An exposed edge of a β-sheet poses an awkward chemical problem for a binder. Its backbone groups already hydrogen-bond with water, and the side chains around it can mix greasy, acidic and basic surfaces within a small area. Whatever covers such a site has to make up for the water it displaces. The target here is a DUF3574 domain-containing protein from Microbulbifer, and the design is a 73-residue minibinder.

Target sequence: MALRRMHGTRIKLLFASLMVATIAACGGPSALRCQPGETRQFHDLLYFGTAIGSPPVAEVSETQWQGFVDEVLSRHFADGLTVIPAAGQWKPAAGVPLRERSYVLSLVHSGSPEVESSISAAIDHYKRAFDQESVLRVRSPACVAFR

Starting binder: MRHDFSFSLIKQITELVEELFPEANMAIAMRDGNNVHIEVKDKDGELLGILEVKVDEDDEIIEVKLVYEREEQ

Predicted structure:
């Protein structure tokens, strides 16, 4: 299914000619109100696709993924990490529907420069190792507690 | 949060970011209902631009607004 513009929906590109330089509108930890005993943090989801090439000509194997986890992710996130295997189907703008395995890295962290550097390094490594162009990172503020 | 981002939406955002920002290394998305706020960064972690998009009930992007774009100079 072509979920973008193929159903008569048009993407409107709006240019905003404004001097707004603020980035804080993204719901950082200071905007979140947590209960007593909770800590304001970030919850990040990093989506690692396994298709290589466009159109796909190869795929990141389970063995290659495990190697990336063991050699890169575990070293950058030694305190712990969560990996969620996922599968998706989508239709690129041109062509037939595609199916892709993916892996989602779930991180809860303070947003420190060290953690941001680790995230950037992990992304750079994955992109070079498996010929990926960019990584989508979904960030939410979160209230975190151990109970 | 996981339930707010279908694979289709992830792919749509990724393709949009790569089309609009050839230097993009990472896009950071935050969703509030039908609105998605996206910060696009280069390989050095510097902000390239900010997008705000609207989606319909099927997570199809129906509106794109370029809120900020870094000068190329």
């Amino acid at each position: 299914m072509a979920l973008r513009r193929m159903h008569g929906t048009r993407i409107k590109l709006l240019f905003a000619s404004l001097m707004v330089a603020t980035i804080a509108a993204c719901g950082g930890p200071s905007a979140l109100r947590c209960q007593p005993g909770e800590t304001r943090q970030f919850h990040d989801l990093l989506y690692f696709g396994t298709a290589i090439g466009s159109p796909p000509v190869a795929e990141v194997s389970e063995t290659q993924w495990q190697g990336f986890v063991d050699e890169v992710l575990s070293r950058h996130f030694a305190d712990g990490l969560t990996v969620i295997p996922a599968a998706g189907q989508w239709k690129p703008a041109a062509g037939v529907p595609l199916r892709e395995r993916s892996y989602v890295l779930s991180l809860v962290h303070s947003g420190s420069p060290e953690v941001e550097s680790s995230i950037s390094a992990a992304i750079d490594h994955y992109k070079r190792a498996f010929d990926q162009e960019s990584v989508l990172r979904v960030r939410s503020p979160a209230c975190v507690a151990f109970r | 949060m996981r339930h707010d981002f279908s694979f289709s939406l992830i792919k749509q955002i990724t393709e949009l970011v790569e089309e609009l920002f050839p230097e993009a290394n990472m896009a950071i998305a935050m969703r509030d209902g039908n609105n998605v706020h996206i910060e696009v960064k280069d390989k050095d972690g510097e902000l390239l631009g900010i997008l705000e998009v609207k989606v319909d009930e099927d997570d199809e992007i129906i509106e794109v607004k370029l809120v900020y774009e870094r000068e190329e100079q």

Each round makes one mutation in the best design so far. All structures and binding effects described here are computational predictions that only experiments could confirm.

## Round 1: F7 in the first helix

Q: What happens with F to L at position 7, in the binder's first helix?

A: The modelled interaction gets weaker, so F7 stays. Leucine keeps the hydrophobic character but gives up the aromatic ring. Neither the starting design nor this variant can be placed reliably on the target, so no contact explains the loss.

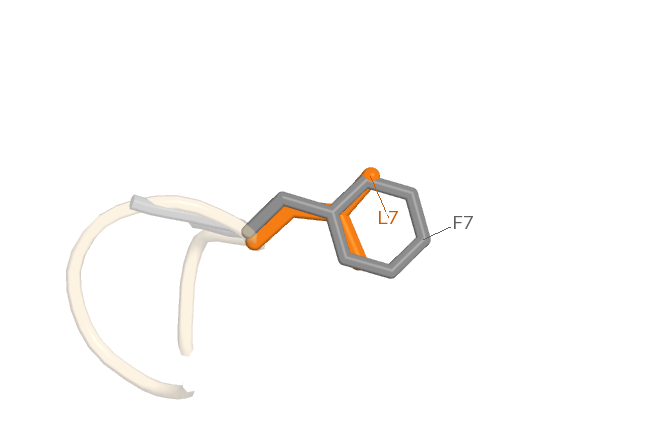
F to L at position 7, with the old side chain in gray overlaid on the pose of the new one in orange; target residues, blue in close-ups, are too distant to appear. In every panel, a dashed line is a polar contact in that particular model; the text counts only contacts that most of the models share.

## Round 2: I61 in a loop

Q: How does I to P at position 61, in a binder loop, fare?

A: It weakens the modelled interaction and is dropped. Proline restricts the backbone, but with the binding geometry uncertain before and after, there is no telling whether that is the cause.

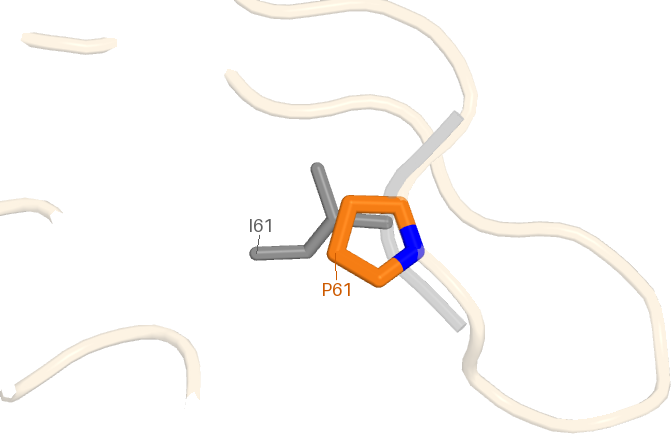
I to P at position 61, with the old binder overlaid on the new pose and no target residue nearby.

## Round 3: A hydroxyl at position 7

Q: What about F to Y at position 7, which keeps the ring?

A: The modelled interaction gets weaker here too, and F7 remains. Tyrosine adds only a polar hydroxyl to this helix residue. Neither version docks convincingly, so the reason stays open.

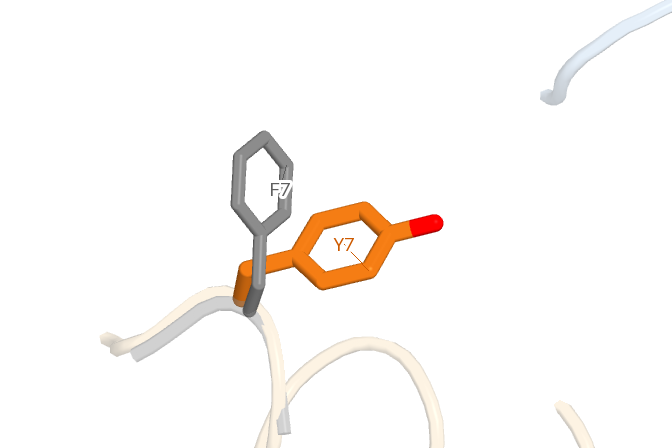
F to Y at position 7, with the binders superimposed and no target residue in range.

## Round 4: E63 in the fourth strand

Q: What does E to Q at position 63, in the binder's fourth strand, do?

A: The result is a weaker modelled interaction, so E63 is retained. Glutamine removes a negative charge with little change in shape, but neither design offers dependable contacts to interpret.

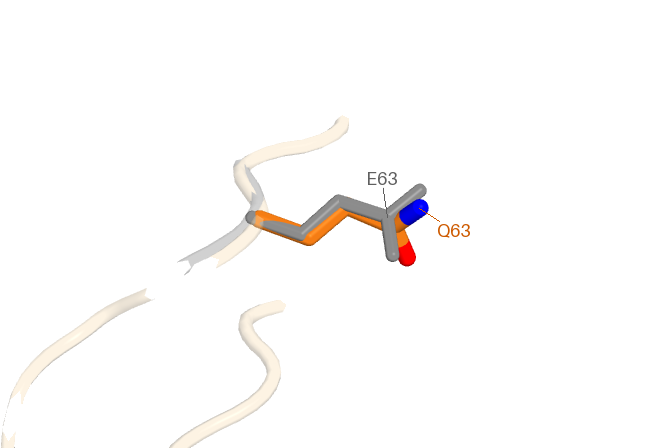
E to Q at position 63, shown as an overlay with no target residue close enough to draw.

## Round 5: E60 in a loop

Q: How does the binder respond to E to L at position 60, in a loop?

A: Its modelled interaction gets weaker, and the mutation is discarded. A charged side chain becomes a greasy one, while the binder's placement on the target remains unresolved.

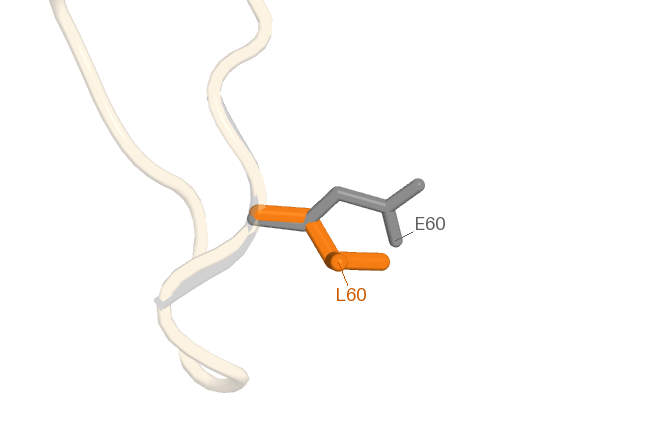
E to L at position 60, with the binders overlaid and no neighboring target residue.

## Round 6: Valine at position 60

Q: And E to V at position 60?

A: This also weakens the modelled interaction, leaving E60 in place. Both hydrophobic replacements lose, which may mean this loop prefers a polar residue, although there are no trustworthy contacts to support that.

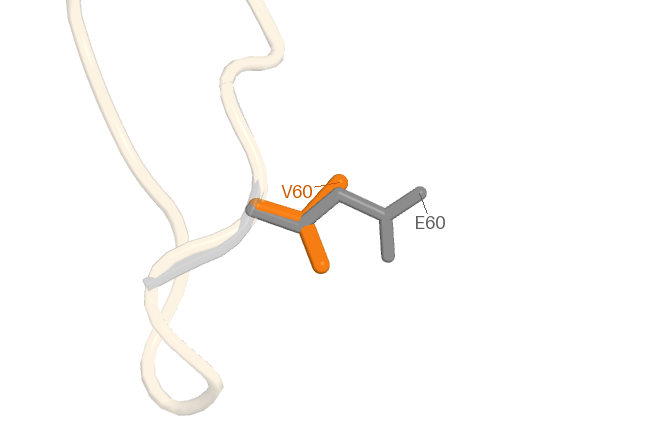
E to V at position 60, superimposed in the new pose with no target residue in range.

## Round 7: K11 in the first helix

Q: What comes of K to T at position 11, in the binder's first helix?

A: The modelled interaction weakens, so K11 stays. Threonine is shorter, uncharged and less comfortable in helices. Without a settled position for either binder, those effects cannot be separated.

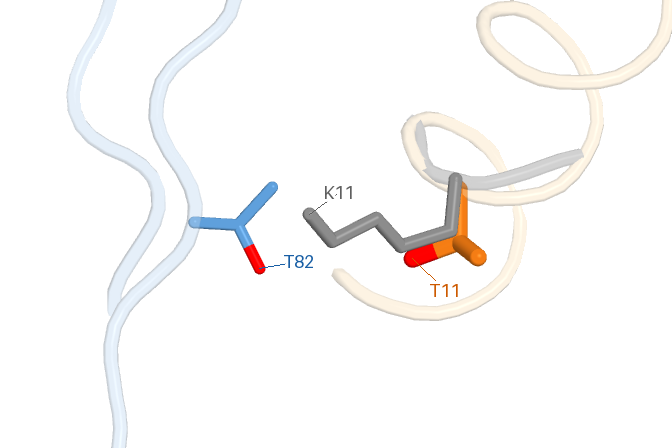
K to T at position 11, with the old binder overlaid on the new pose near target T82.

## Round 8: V67 in the fourth strand

Q: What is the effect of V to A at position 67, in the binder's fourth strand?

A: A weaker modelled interaction follows, and the starting sequence remains the best design so far. Alanine generally favors strands less than valine does, but both complexes are too uncertain to reveal a cause.

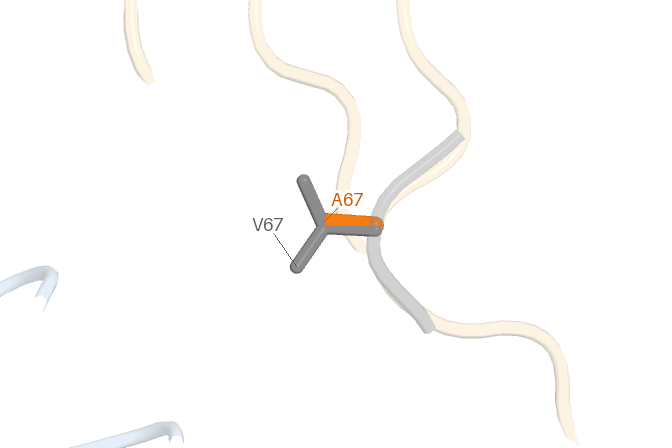
V to A at position 67, shown as an overlay without any nearby target residue.

## Round 9: K41 in the second strand

Q: Where does K to Q at position 41, in the binder's second strand, lead?

A: The modelled interaction gets stronger, and Q41 is carried forward. The binder now takes up a definite position, yet Q41 has no consistent contact with the target. Removing this positive charge may help indirectly; the contacts do not show how.

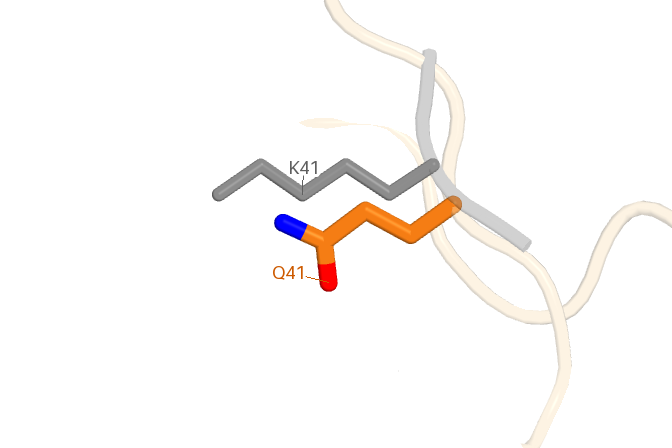
K to Q at position 41, with no target residue close enough to appear.

## Round 10: E18 in the first helix

Q: What does a charge reversal, E to K at position 18 in the binder's first helix, do?

A: It strengthens the modelled interaction and is kept. Binder E18 touched target E133 and S134 and hydrogen-bonded to the side chain and backbone of S134, but its negative charge sat close to that of E133. K18 gives up the S134 contacts and forms a salt bridge with E133, so relief of repulsion is a plausible explanation.

The binder also shifts. Its N25 leaves target K127, settles against I123 and hydrogen-bonds to the backbone of S120 and D124, which may contribute as well.

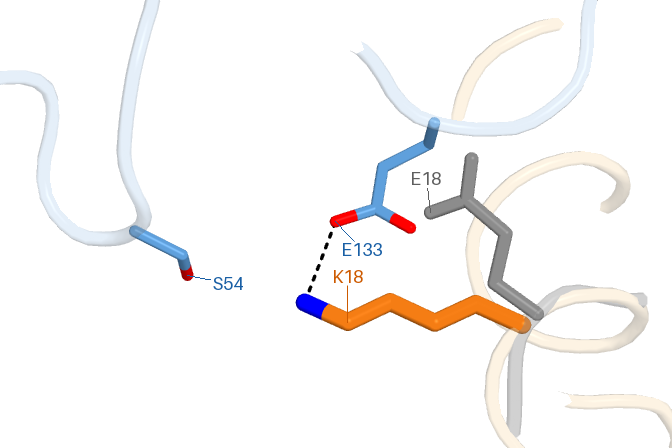
E to K at position 18, with the old binder overlaid on the new pose beside target S54 and E133.

## Round 11: Tryptophan at position 11

Q: How does K to W at position 11, in the same helix, play out?

A: The modelled interaction gets much weaker, so K11 is retained. This lysine lies against target W90 and makes a salt bridge with target E100, a pairing suited to its hydrocarbon stem and charged tip. Tryptophan is bulky and neutral, and the variant can no longer be placed reliably. Lost charge pairing, crowding or both could be responsible.

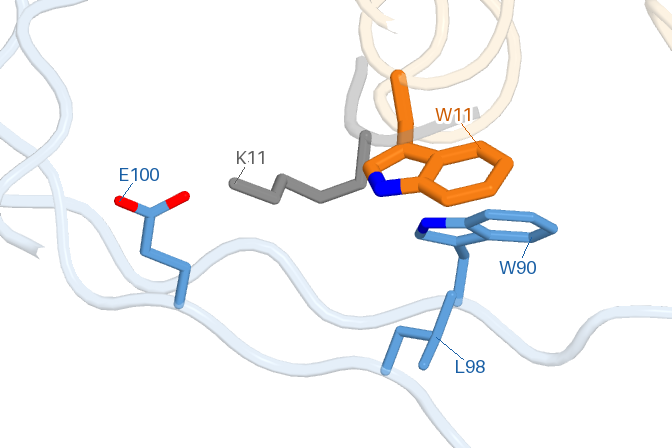
K to W at position 11, with target W90, L98 and E100.

## Round 12: M26 in the first strand

Q: What follows from M to T at position 26, in the binder's first strand?

A: The modelled interaction grows stronger, and T26 joins the best design so far. Methionine reached target I119, S120, I123 and R137. As the binder shifts, threonine keeps the I123 and R137 contacts and adds a hydrogen bond to the backbone of target V135. That bond, along with threonine's liking for strands, may outweigh the lost packing.

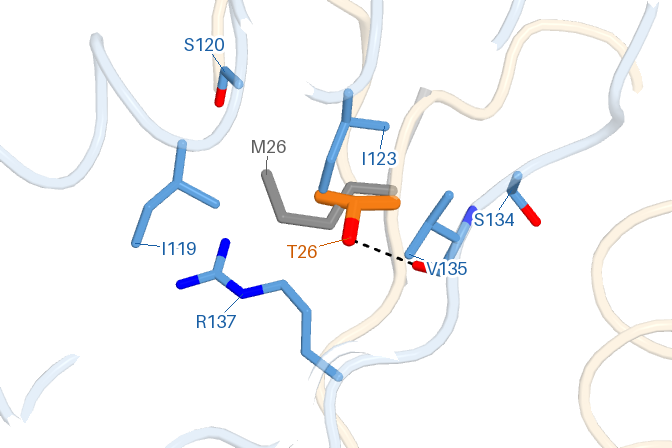
M to T at position 26, among target I119, S120, I123, S134, V135 and R137.

## Round 13: N25 in the first strand

Q: Next door, what does N to R at position 25 bring?

A: A far weaker modelled interaction, so N25 stays. This binder asparagine nestles against target I123 and D124, hydrogen-bonds to the backbone of S120 and D124, and pairs its own backbone with that of V135. Arginine is probably too long for this arrangement, and the variant has no clear binding geometry.

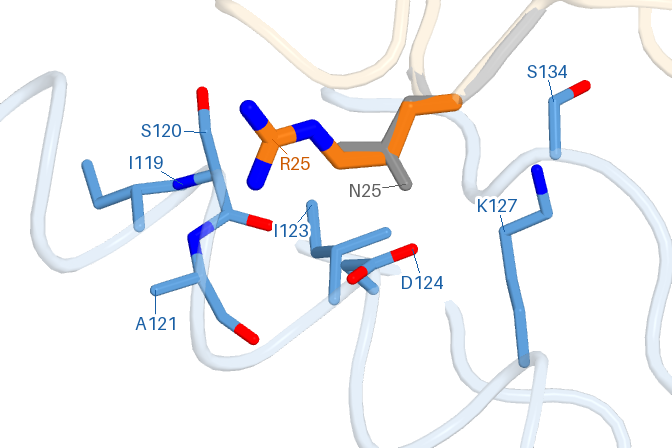
N to R at position 25, with the variant overlaid on the earlier pose near target S120, I123, D124 and K127.

## Round 14: Alanine at position 11

Q: What if the helix takes a small residue, with K to A at position 11?

A: The modelled interaction weakens sharply, and K11 is kept. Alanine cannot reproduce lysine's long contact with target W90 or its salt bridge to E100, and the binder's placement becomes uncertain. Since large and small replacements both lose, crowding alone is an unlikely explanation. Lysine's reach and charge seem to matter.

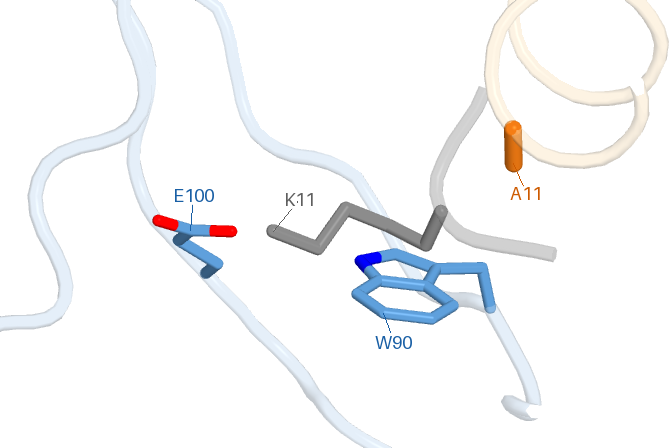
K to A at position 11, beside target W90 and E100.

## Round 15: An acid at position 26

Q: How does T to D at position 26, in the binder's first strand, compare?

A: The modelled interaction is essentially unchanged, and T26 stays. Aspartate still touches target I123 and R137, but the binder shifts and exchanges the hydrogen bond to the V135 backbone for a salt bridge with R137. The trade appears roughly even, suggesting that this position accepts more than one short polar side chain.

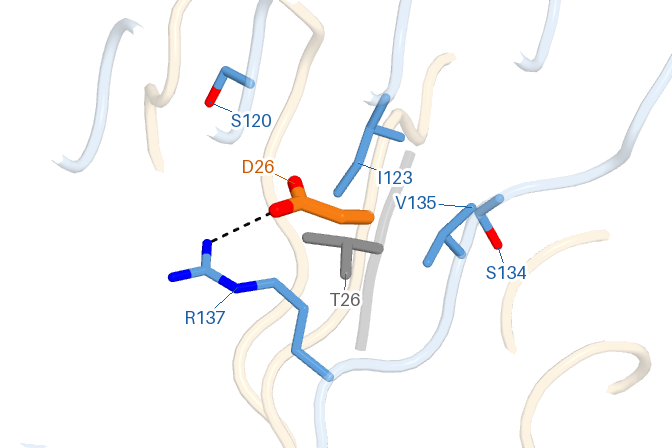
T to D at position 26, with target S120, I123, S134, V135 and R137.

## Round 16: A27 in the first strand

Q: What about the same acid one step along, A to D at position 27?

A: Here the modelled interaction gets much weaker, and A27 is retained. Its backbone hydrogen-bonds to the backbone of target V135 and R137, as neighboring strands do in a sheet. With aspartate, no dependable complex emerges. Adjacent side chains on a strand point opposite ways, so a charge tolerated at 26 may meet less welcoming surroundings at 27 and disrupt the pairing.

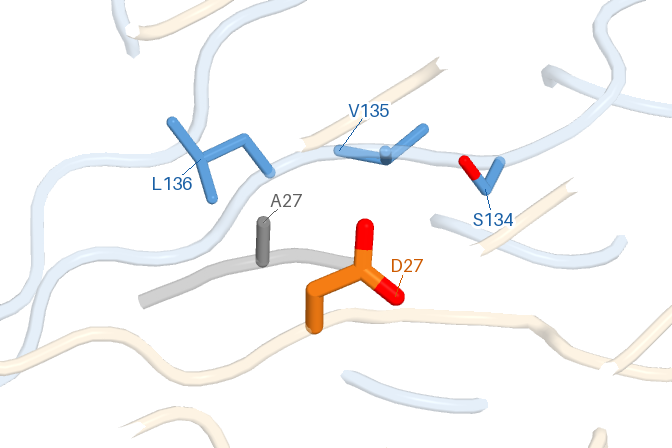
A to D at position 27, near target S134, V135 and L136.

## Round 17: Isoleucine at position 7

Q: Back in the binder's first helix, what does F to I at position 7 do?

A: It makes the modelled interaction far weaker, so F7 stays. The phenylalanine rests against target Y47 and G88, whereas the isoleucine variant finds no settled position. Glycine has no side chain and may leave a surface suited to a flat ring. Leucine and tyrosine also lost, though before a binding geometry was defined, which is consistent with a preference for a nonpolar aromatic.

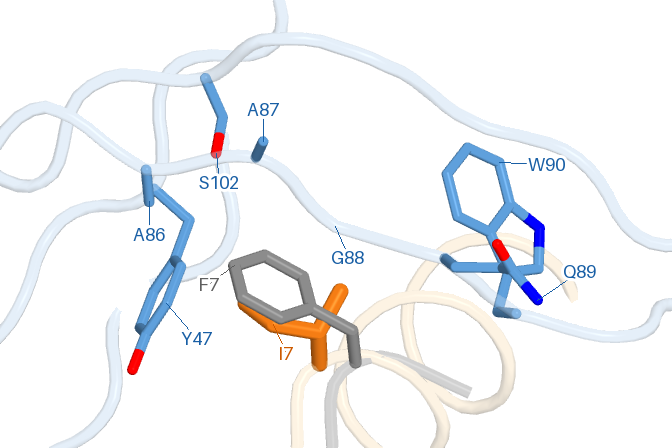
F to I at position 7, with surrounding target residues including Y47, G88, W90 and S102.

## Round 18: Serine at position 18

Q: What happens with K to S at position 18, farther along that helix?

A: The modelled interaction gets stronger, and S18 is adopted. In the design entering this round, K18 still touched target E133 but no longer formed the salt bridge. Serine keeps the contact with a small, neutral side chain. Both replacements for the original glutamate fit the idea that avoiding negative charge matters more than supplying positive charge, though the contacts do not explain serine's advantage over lysine.

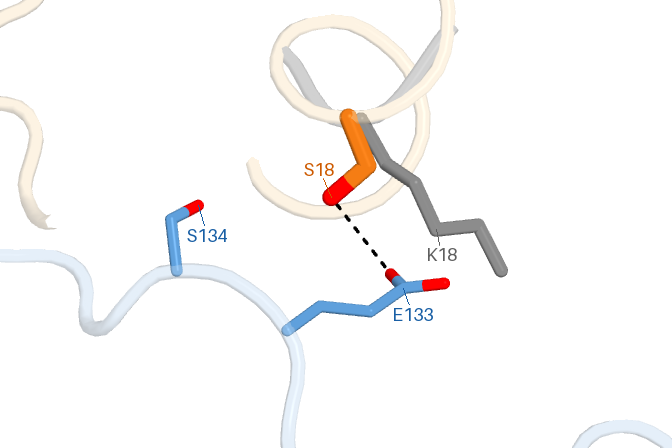
K to S at position 18, with the old binder overlaid on the new pose beside target E133 and S134.

## What this target wants

The best design overall carries E to S at position 18, M to T at position 26 and K to Q at position 41. Its modelled interaction is far stronger than that of the starting binder, and its interface is predicted with confidence.

Final binder: MRHDFSFSLIKQITELVSELFPEANTAIAMRDGNNVHIEVQDKDGELLGILEVKVDEDDEIIEVKLVYEREEQ

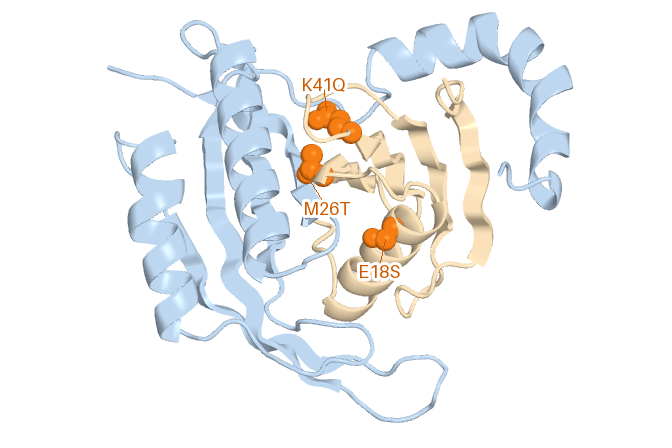
The final complex, with the target in pale blue, the binder in pale orange and the side chains that differ from the start as orange spheres.

The predictions favor a binder that lays a strand alongside the target's own, with the backbones of binder N25, A27 and A29 pairing with target V135, R137 and R139. Compact side chains suit the start of this strand: asparagine at 25 to bond with the target's helix backbone, a short polar residue such as threonine or aspartate at 26, and alanine at 27. Farther along, binder I28 lies against target R137 and R139, and binder M30 against R139. From the binder's loops, the A24 backbone bonds to target K127, and K43 touches target D124.

The binder's first helix supplies the other main surface. Here the predictions favor phenylalanine at 7, which ends up against target G88 and W90, and lysine at 11, spanning target W90 and E100. The hydrophobic binder residues I10 and I13 cover target L136, with I10 also reaching Y47, while binder F5 in the preceding loop meets target V138. At 18, small neutral serine does best of the residues tried.

The predictions argue against an acid facing target E133, arginine at binder position 25, aspartate at 27, and the tested replacements for F7 and K11. They also favor glutamine over lysine at binder position 41, a reminder that a residue can matter without steadily touching the target.